Q: The target is the putative esterase SSO2140 from Saccharolobus solfataricus.

Target sequence: MEDPIKAIEEIFKKADQIFKFLDVKVINLEKGRAVVEIPYKEEFTRRGGVLHGGIIMSAIDITGGLAALTVNDAMDQVTQELKINFLEPMYKGPFTIEGKVLRKGSTVIVVEIEFKDADGKLGAKAIGSWYILRTKVQAK

Starting minibinder: MKEIVERVKKMTPEEKDEYAKSQAKEMKENEDDQEFQEKEFSKLAHIVIQAQKEGGSAELADYLYKAVVELELSLFEFIRSLIQALLDIKANQ

This is the structural model for those sequences.
Amino acid sequence: MEDPIKAIEEIFKKADQIFKFLDVKVINLEKGRAVVEIPYKEEFTRRGGVLHGGIIMSAIDITGGLAALTVNDAMDQVTQELKINFLEPMYKGPFTIEGKVLRKGSTVIVVEIEFKDADGKLGAKAIGSWYILRTKVQAK
Amino acid sequence: MKEIVERVKKMTPEEKDEYAKSQAKEMKENEDDQEFQEKEFSKLAHIVIQAQKEGGSAELADYLYKAVVELELSLFEFIRSLIQALLDIKANQ
């Protein structure tokens, strides 16, 4: 209850069903950087006991979005594009996902994301972009 | 900020709930004033993060979340403000 990052993690679990489903732990947030962890669970796997590519994609999207949130000063954001290279099968949890902001423009935030297993093996590498929404989501 | 955090830490759960509702109601009454929204979300987020760091306000974050959702305030701004408060507090350490 004394780690302030836990307050943020708990709010996300209430607000985002995929964040909750993946059992995301927020390990670190810095300006332009986010690190999260997800566990190995059999329900996350495909045939052969490796993580499903969709689980990896979802963790990457969440982490890139968190990294973007550390520099976004506008009303909202949405994922514009993710390109993911799946490099190695992933068996050994927990998995660490790190997002680093490469560029914060006026319209788009570009983030690089890495997905690693418990041994530090790089399972996927991604680059993605988030549109900054300056819409009237809070305006009437 | 320090005096407000100390008061919040001493609140009962019922007092935290009422504080959250009162703050959210004021925000709703000013929902068209974007500068007000930004300043109030930042203030509330700093209170929550600092109180959490000092060991005592998980309930306030939860009550604020519920009030934000119920009054249809911006959940995105609340979350972004919590992240920014965390970053501000870490930068001062």
């Amino acid at each position: 209850m004394e780690d302030p990052i836990k307050a943020i993690e708990e709010i996300f679990k209430k607000a985002d069903q995929i964040f909750k489903f993946l059992d995301v732990k927020v390990i670190n947030l810095e300006k332009g950087r986010a690190v999260v962890e997800i566990p190995y669970k059999e329900e996350f796997t495909r045939r052969g006991g490796v993580l499903h590519g969709g689980i990896i994609m979802s963790a990457i999207d969440i982490t890139g979005g968190l990294a973007a949130l550390t520099v976004n000063d506008a009303m909202d954001q949405v994922t514009q594009e993710l390109k993911i290279n799946f490099l190695e099968p992933m068996y050994k949890g927990p998995f660490t996902i790190e997002g680093k902001v490469l560029r914060k423009g006026s319209t788009v935030i570009v983030v690089e994301i890495e997905f690693k297993d418990a041994d530090g093996k790089l399972g996927a590498k991604a680059i993605g972009s988030w549109y900054i929404l300056r819409t009237k989501v809070q305006a009437k | 900020m320090k005096e407000i955090v100390e008061r919040v830490k001493k609140m009962t759960p019922e007092e935290k709930d009422e504080y959250a509702k009162s703050q959210a109601k004021e925000m709703k009454e000013n929902e068209d004033d974007q500068e007000f929204q930004e300043k109030e979300f930042s203030k509330l987020a700093h209170i929550v993060i600092q109180a959490q760091k000092e060991g005592g306000s998980a309930e306030l974050a939860d009550y604020l979340y519920k009030a934000v959702v119920e009054l249809e305030l911006s959940l995105f701004e609340f979350i972004r403000s919590l992240i920014q408060a965390l970053l501000d507090i870490k930068a001062n350490q």

A: All structures and binding effects described here are computed predictions, not laboratory measurements.

Q: What happens when the binder receives E38F, A58S, E77L and R80K together?

A: Predicted binding is stronger, and this variant becomes the incumbent, the design that subsequent replacements build on. Binder E38 had no stable partner, whereas F38 rests against target A74 and M75. L77 keeps the glutamate's contact with target M75, K80 shifts from target D73 and the A74 backbone to L69, and S58 only grazes target E2. Nonpolar neighbours plausibly suit the methionine better than acids do, but no single replacement can take the credit.

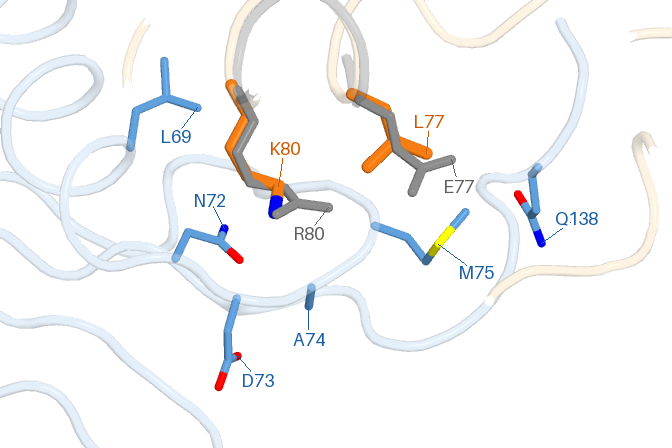
Binder R80K and E77L, with old side chains gray and new ones orange, near target L69, D73, A74 and M75 in blue. In every panel, a dashed line is a polar contact in that particular model; the description keeps to bonds found in a majority of the models.

Q: What about E72G with F76S?

A: The pair gives a slight predicted gain and is carried forward. In a binder loop, E72 had no lasting contact, while the backbone of G72 hydrogen-bonds to target K136. Binder F76 lay across target L69, M75, D76 and Q77; the small serine keeps only D76, adding a hydrogen bond to it. Either that polar pairing or a more flexible loop could be responsible.

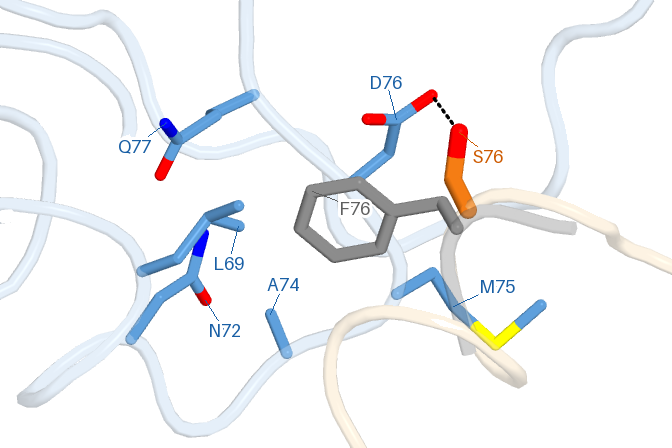
Binder F76S beside target L69, M75, D76 and Q77.

Q: How do L75T and I79H fare?

A: They bring a large predicted loss, so the incumbent stays. Both sit in binder helix 5. L75 leaned on target A15, but threonine merely brushes target Q138. I79 met target I11 and F12, and histidine retains only F12. Making both side chains more polar probably suits this hydrophobic patch poorly, though their effects cannot be separated.

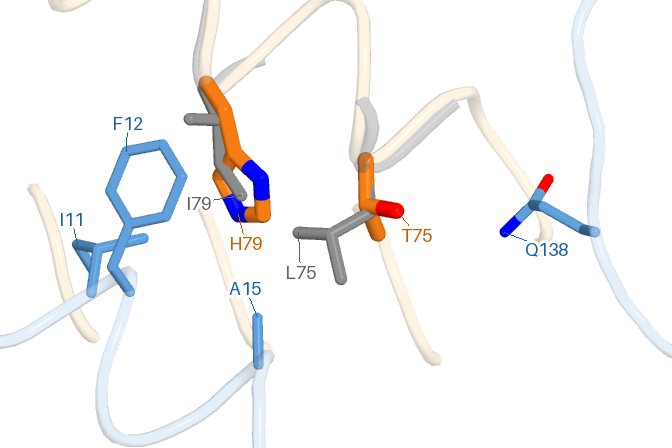
Binder I79H and L75T with target I11, F12, A15 and Q138.

Q: And L86F, further along that helix?

A: Predicted affinity is about the same, and leucine stays. Both side chains nestle among target P4, I5, I8 and L29. The site appears to have room for a ring without rewarding bulk alone.

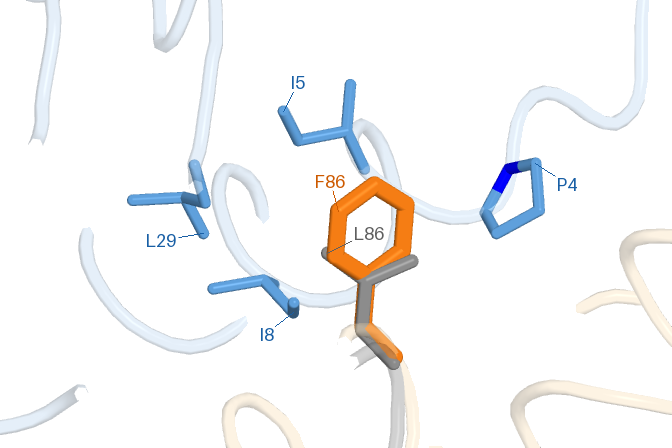
Binder L86F among target P4, I5, I8 and L29.

Q: What does L86Y do?

A: It is predicted to be slightly helpful and joins the incumbent. Tyrosine keeps leucine's nonpolar partners and adds a hydrogen bond to target D3. Since phenylalanine makes no difference, the hydroxyl is a plausible source of the small advantage.

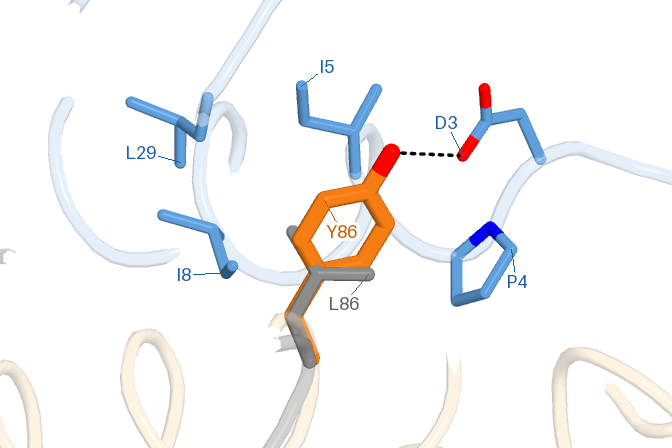
Binder L86Y with target D3, P4, I5, I8 and L29.

Q: What comes of combining I49P, Q52H, Y65D and K90I?

A: Predicted binding is far weaker, and the variant is set aside. In the incumbent, binder I49 and Q52 meet target P4, Y65 covers target I11, K14 and A15, and K90 hydrogen-bonds to target N28 and the L29 backbone. The variant cannot be placed reliably on the target, so its contacts are unknown. Proline may distort helix 3, and aspartate is a poor substitute for an aromatic surface, but these are inferences.

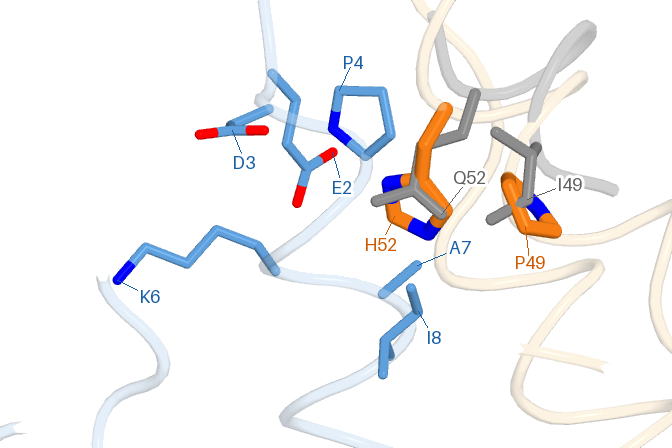
Binder Q52H and I49P, shown with target D3, P4, A7 and I8.

Q: What about I49E alone?

A: It is predicted to be harmful, so isoleucine remains. Binder I49 sits against target P4, whereas glutamate hardly reaches P4 or I8. Nearby binder Q52 also loses its hold on target P4 and A7. A charged group seems ill suited to this nonpolar face of the target helix.

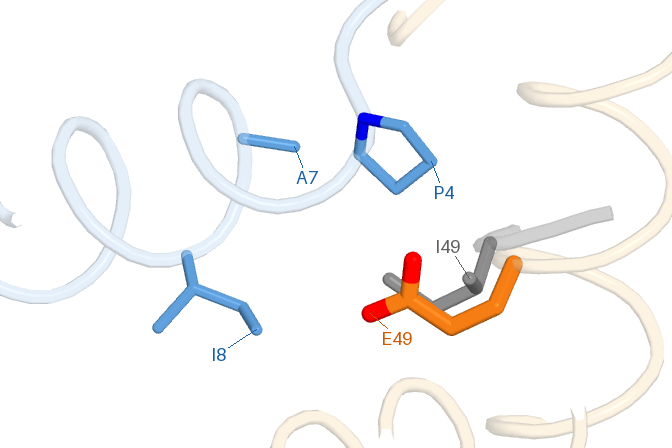
Binder I49E opposite target P4, A7 and I8.

Q: How does S74D compare with the incumbent?

A: Predicted binding is essentially unchanged, and the replacement is not kept. This binder loop position touches target K136 as either serine or aspartate. An acid might be expected to pair with that lysine, but no salt bridge appears.

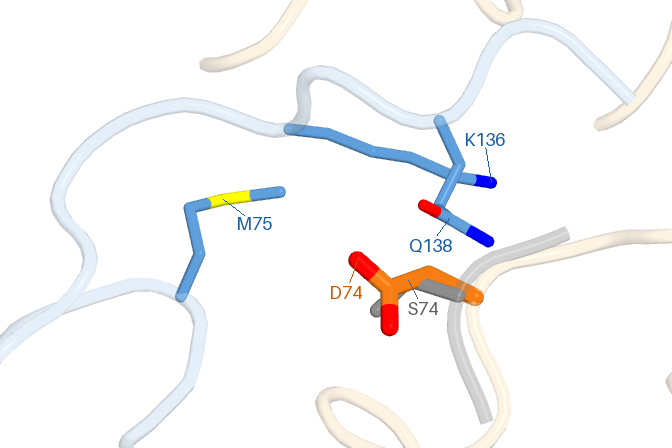
Binder S74D near target M75, K136 and Q138.

Q: And K80S?

A: It is predicted to be harmless but no improvement, so lysine stays. In the incumbent, binder K80 lies along target L69, N72 and A74, which the shorter serine only skims. Those contacts apparently contribute little.

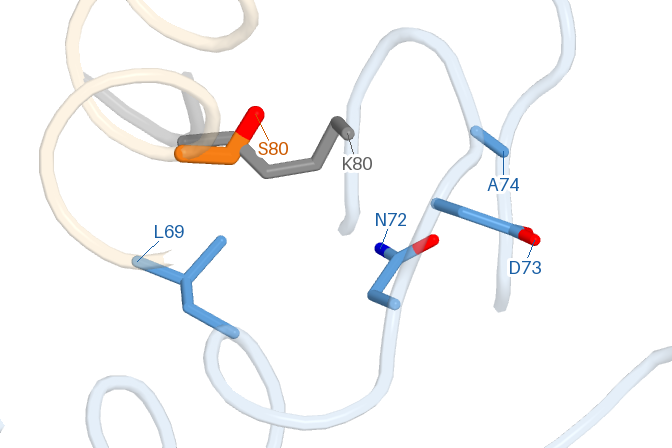
Binder K80S beside target L69, N72, D73 and A74.

Q: What is the effect of Q34D with E54W?

A: Predicted affinity hardly moves, and the incumbent stands. In binder helix 3, Q34 touches target M75 and hydrogen-bonds to the R134 backbone, while aspartate makes only glancing contact with both. Binder E54 had no regular partner, and tryptophan scarcely reaches target M1. Both positions look peripheral, although opposing effects could cancel.

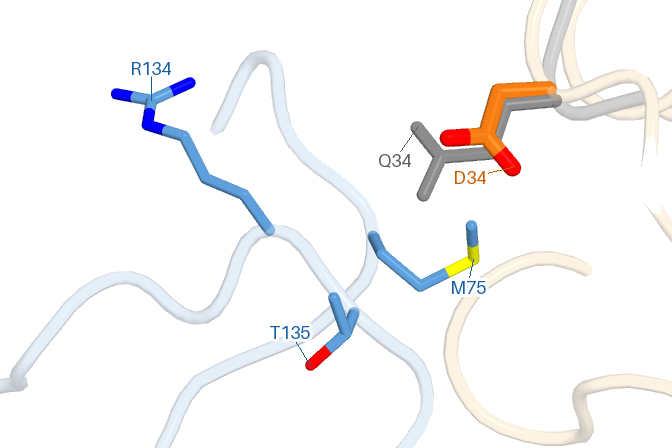
Binder Q34D near target M75, R134 and T135.

Q: How does Q52I turn out?

A: Predicted affinity is higher, making this the new incumbent. Glutamine touched target P4 and A7 from binder helix 3; isoleucine settles against target E2, D3 and P4. Neighbouring binder I49 also regains contact with target I8. A branched nonpolar side chain may fit more snugly around the proline at the start of the target helix.

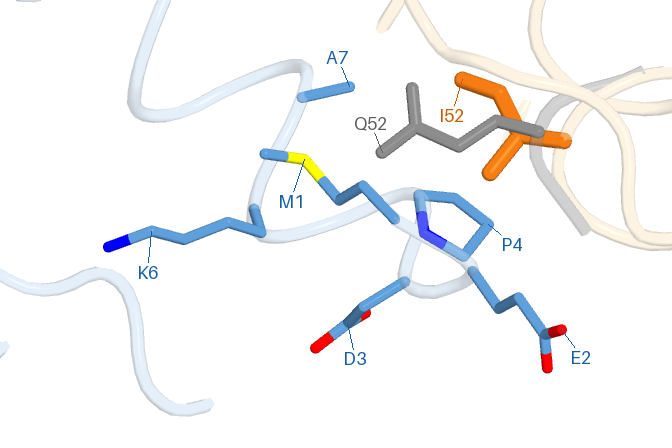
Binder Q52I with target E2, D3, P4 and A7.

Q: What about F38K, S74N, Y86H and K90E together?

A: There is no clear predicted gain or loss, and none is adopted. Binder K38 keeps phenylalanine's contact with target M75 but trades A74 for a hydrogen bond to the target's D73 backbone. N74 bonds to the backbone of target M75, which serine only grazed. Meanwhile, H86 holds target P4 and I5 but gives up I8 and L29, and E90 loses lysine's bond to the target's L29 backbone. The new hydrogen bonds may offset the lost contacts.

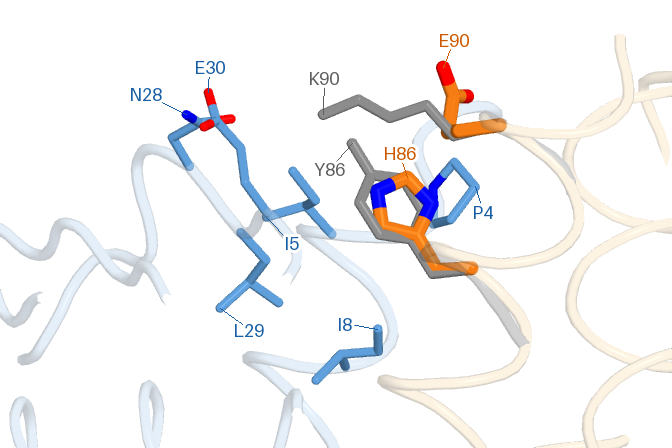
Binder Y86H and K90E with target P4, I5, I8, N28 and L29.

Q: And I52V with Y65F?

A: Predicted binding is about as strong as before, so the incumbent is retained. Valine meets target E2, D3 and P4 just as isoleucine does. In binder helix 4, phenylalanine still covers target I11, K14 and A15, but lacks tyrosine's hydrogen bond to the K14 backbone. This suggests that the ring matters more than the hydroxyl here.

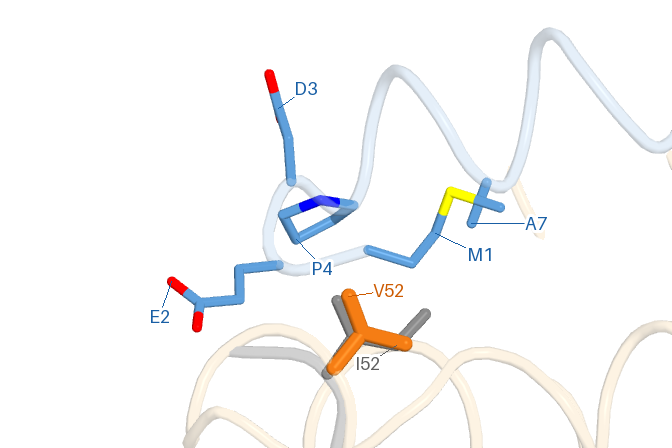
Binder I52V beside target E2, D3 and P4.

Q: What does I79Q do?

A: It is predicted to be neutral, and isoleucine stays. Glutamine keeps target F12 and loses I11, as histidine did, while binder I83 exchanges target I8 for F12. Losing that I11 contact is therefore unlikely to explain the large predicted loss with L75T and I79H. The cause may be threonine, histidine's particular shape or their combination.

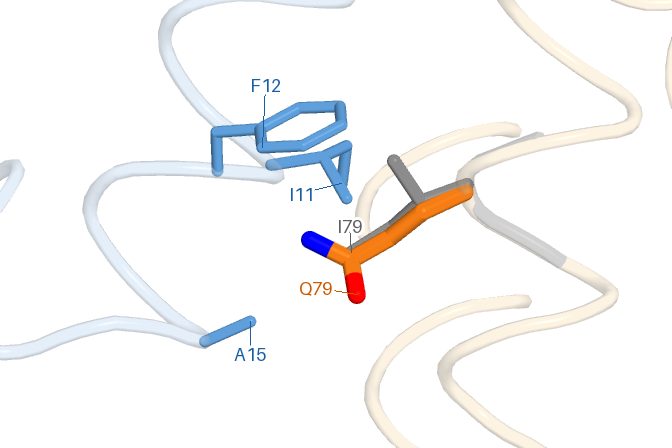
Binder I79Q facing target I11, F12 and A15.

Q: Which design ranks best overall?

A: It is the incumbent carrying E38F, Q52I, A58S, E72G, F76S, E77L, R80K and L86Y, whose predicted binding is far stronger than the starting design's.

Its sequence: MKEIVERVKKMTPEEKDEYAKSQAKEMKENEDDQEFQFKEFSKLAHIVIQAIKEGGSSELADYLYKAVVELGLSLSLFIKSLIQAYLDIKANQ

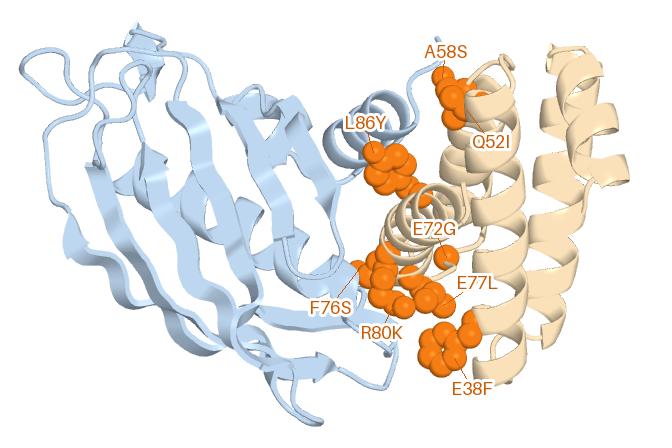
The whole final complex, with the target pale blue, the binder pale orange and side chains that differ from the start as orange spheres.

Q: What does this target want from a binder?

A: The predictions favor a largely nonpolar face. Binder helix 5 supplies most of it, with F78, I79, L82, I83, Y86 and L87 covering target P4, I5, I8, I11, F12, L29, L69 and T70, although most of those binder positions go unvaried. At binder position 86, leucine and phenylalanine both serve. Tyrosine has a slight edge, though its bond to target D3 does not persist in the final design.

Around target P4, the predictions favor nonpolar side chains at binder positions 49 and 52. An aromatic ring at binder 65 covers target I11 and A15, beside a salt bridge from binder D62 to target K14. Near target M75, binder F38 and L77 are favored, as are small residues at 72 and 76, but only on the evidence of combined replacements. Binder positions 74 and 80 are tolerant, and 79 accepts glutamine.

The predictions argue against glutamate at binder 49, against L75T paired with I79H, and against the combination of I49P, Q52H, Y65D and K90I, in which a proline within a helix and the loss of the ring at 65 are the likeliest liabilities.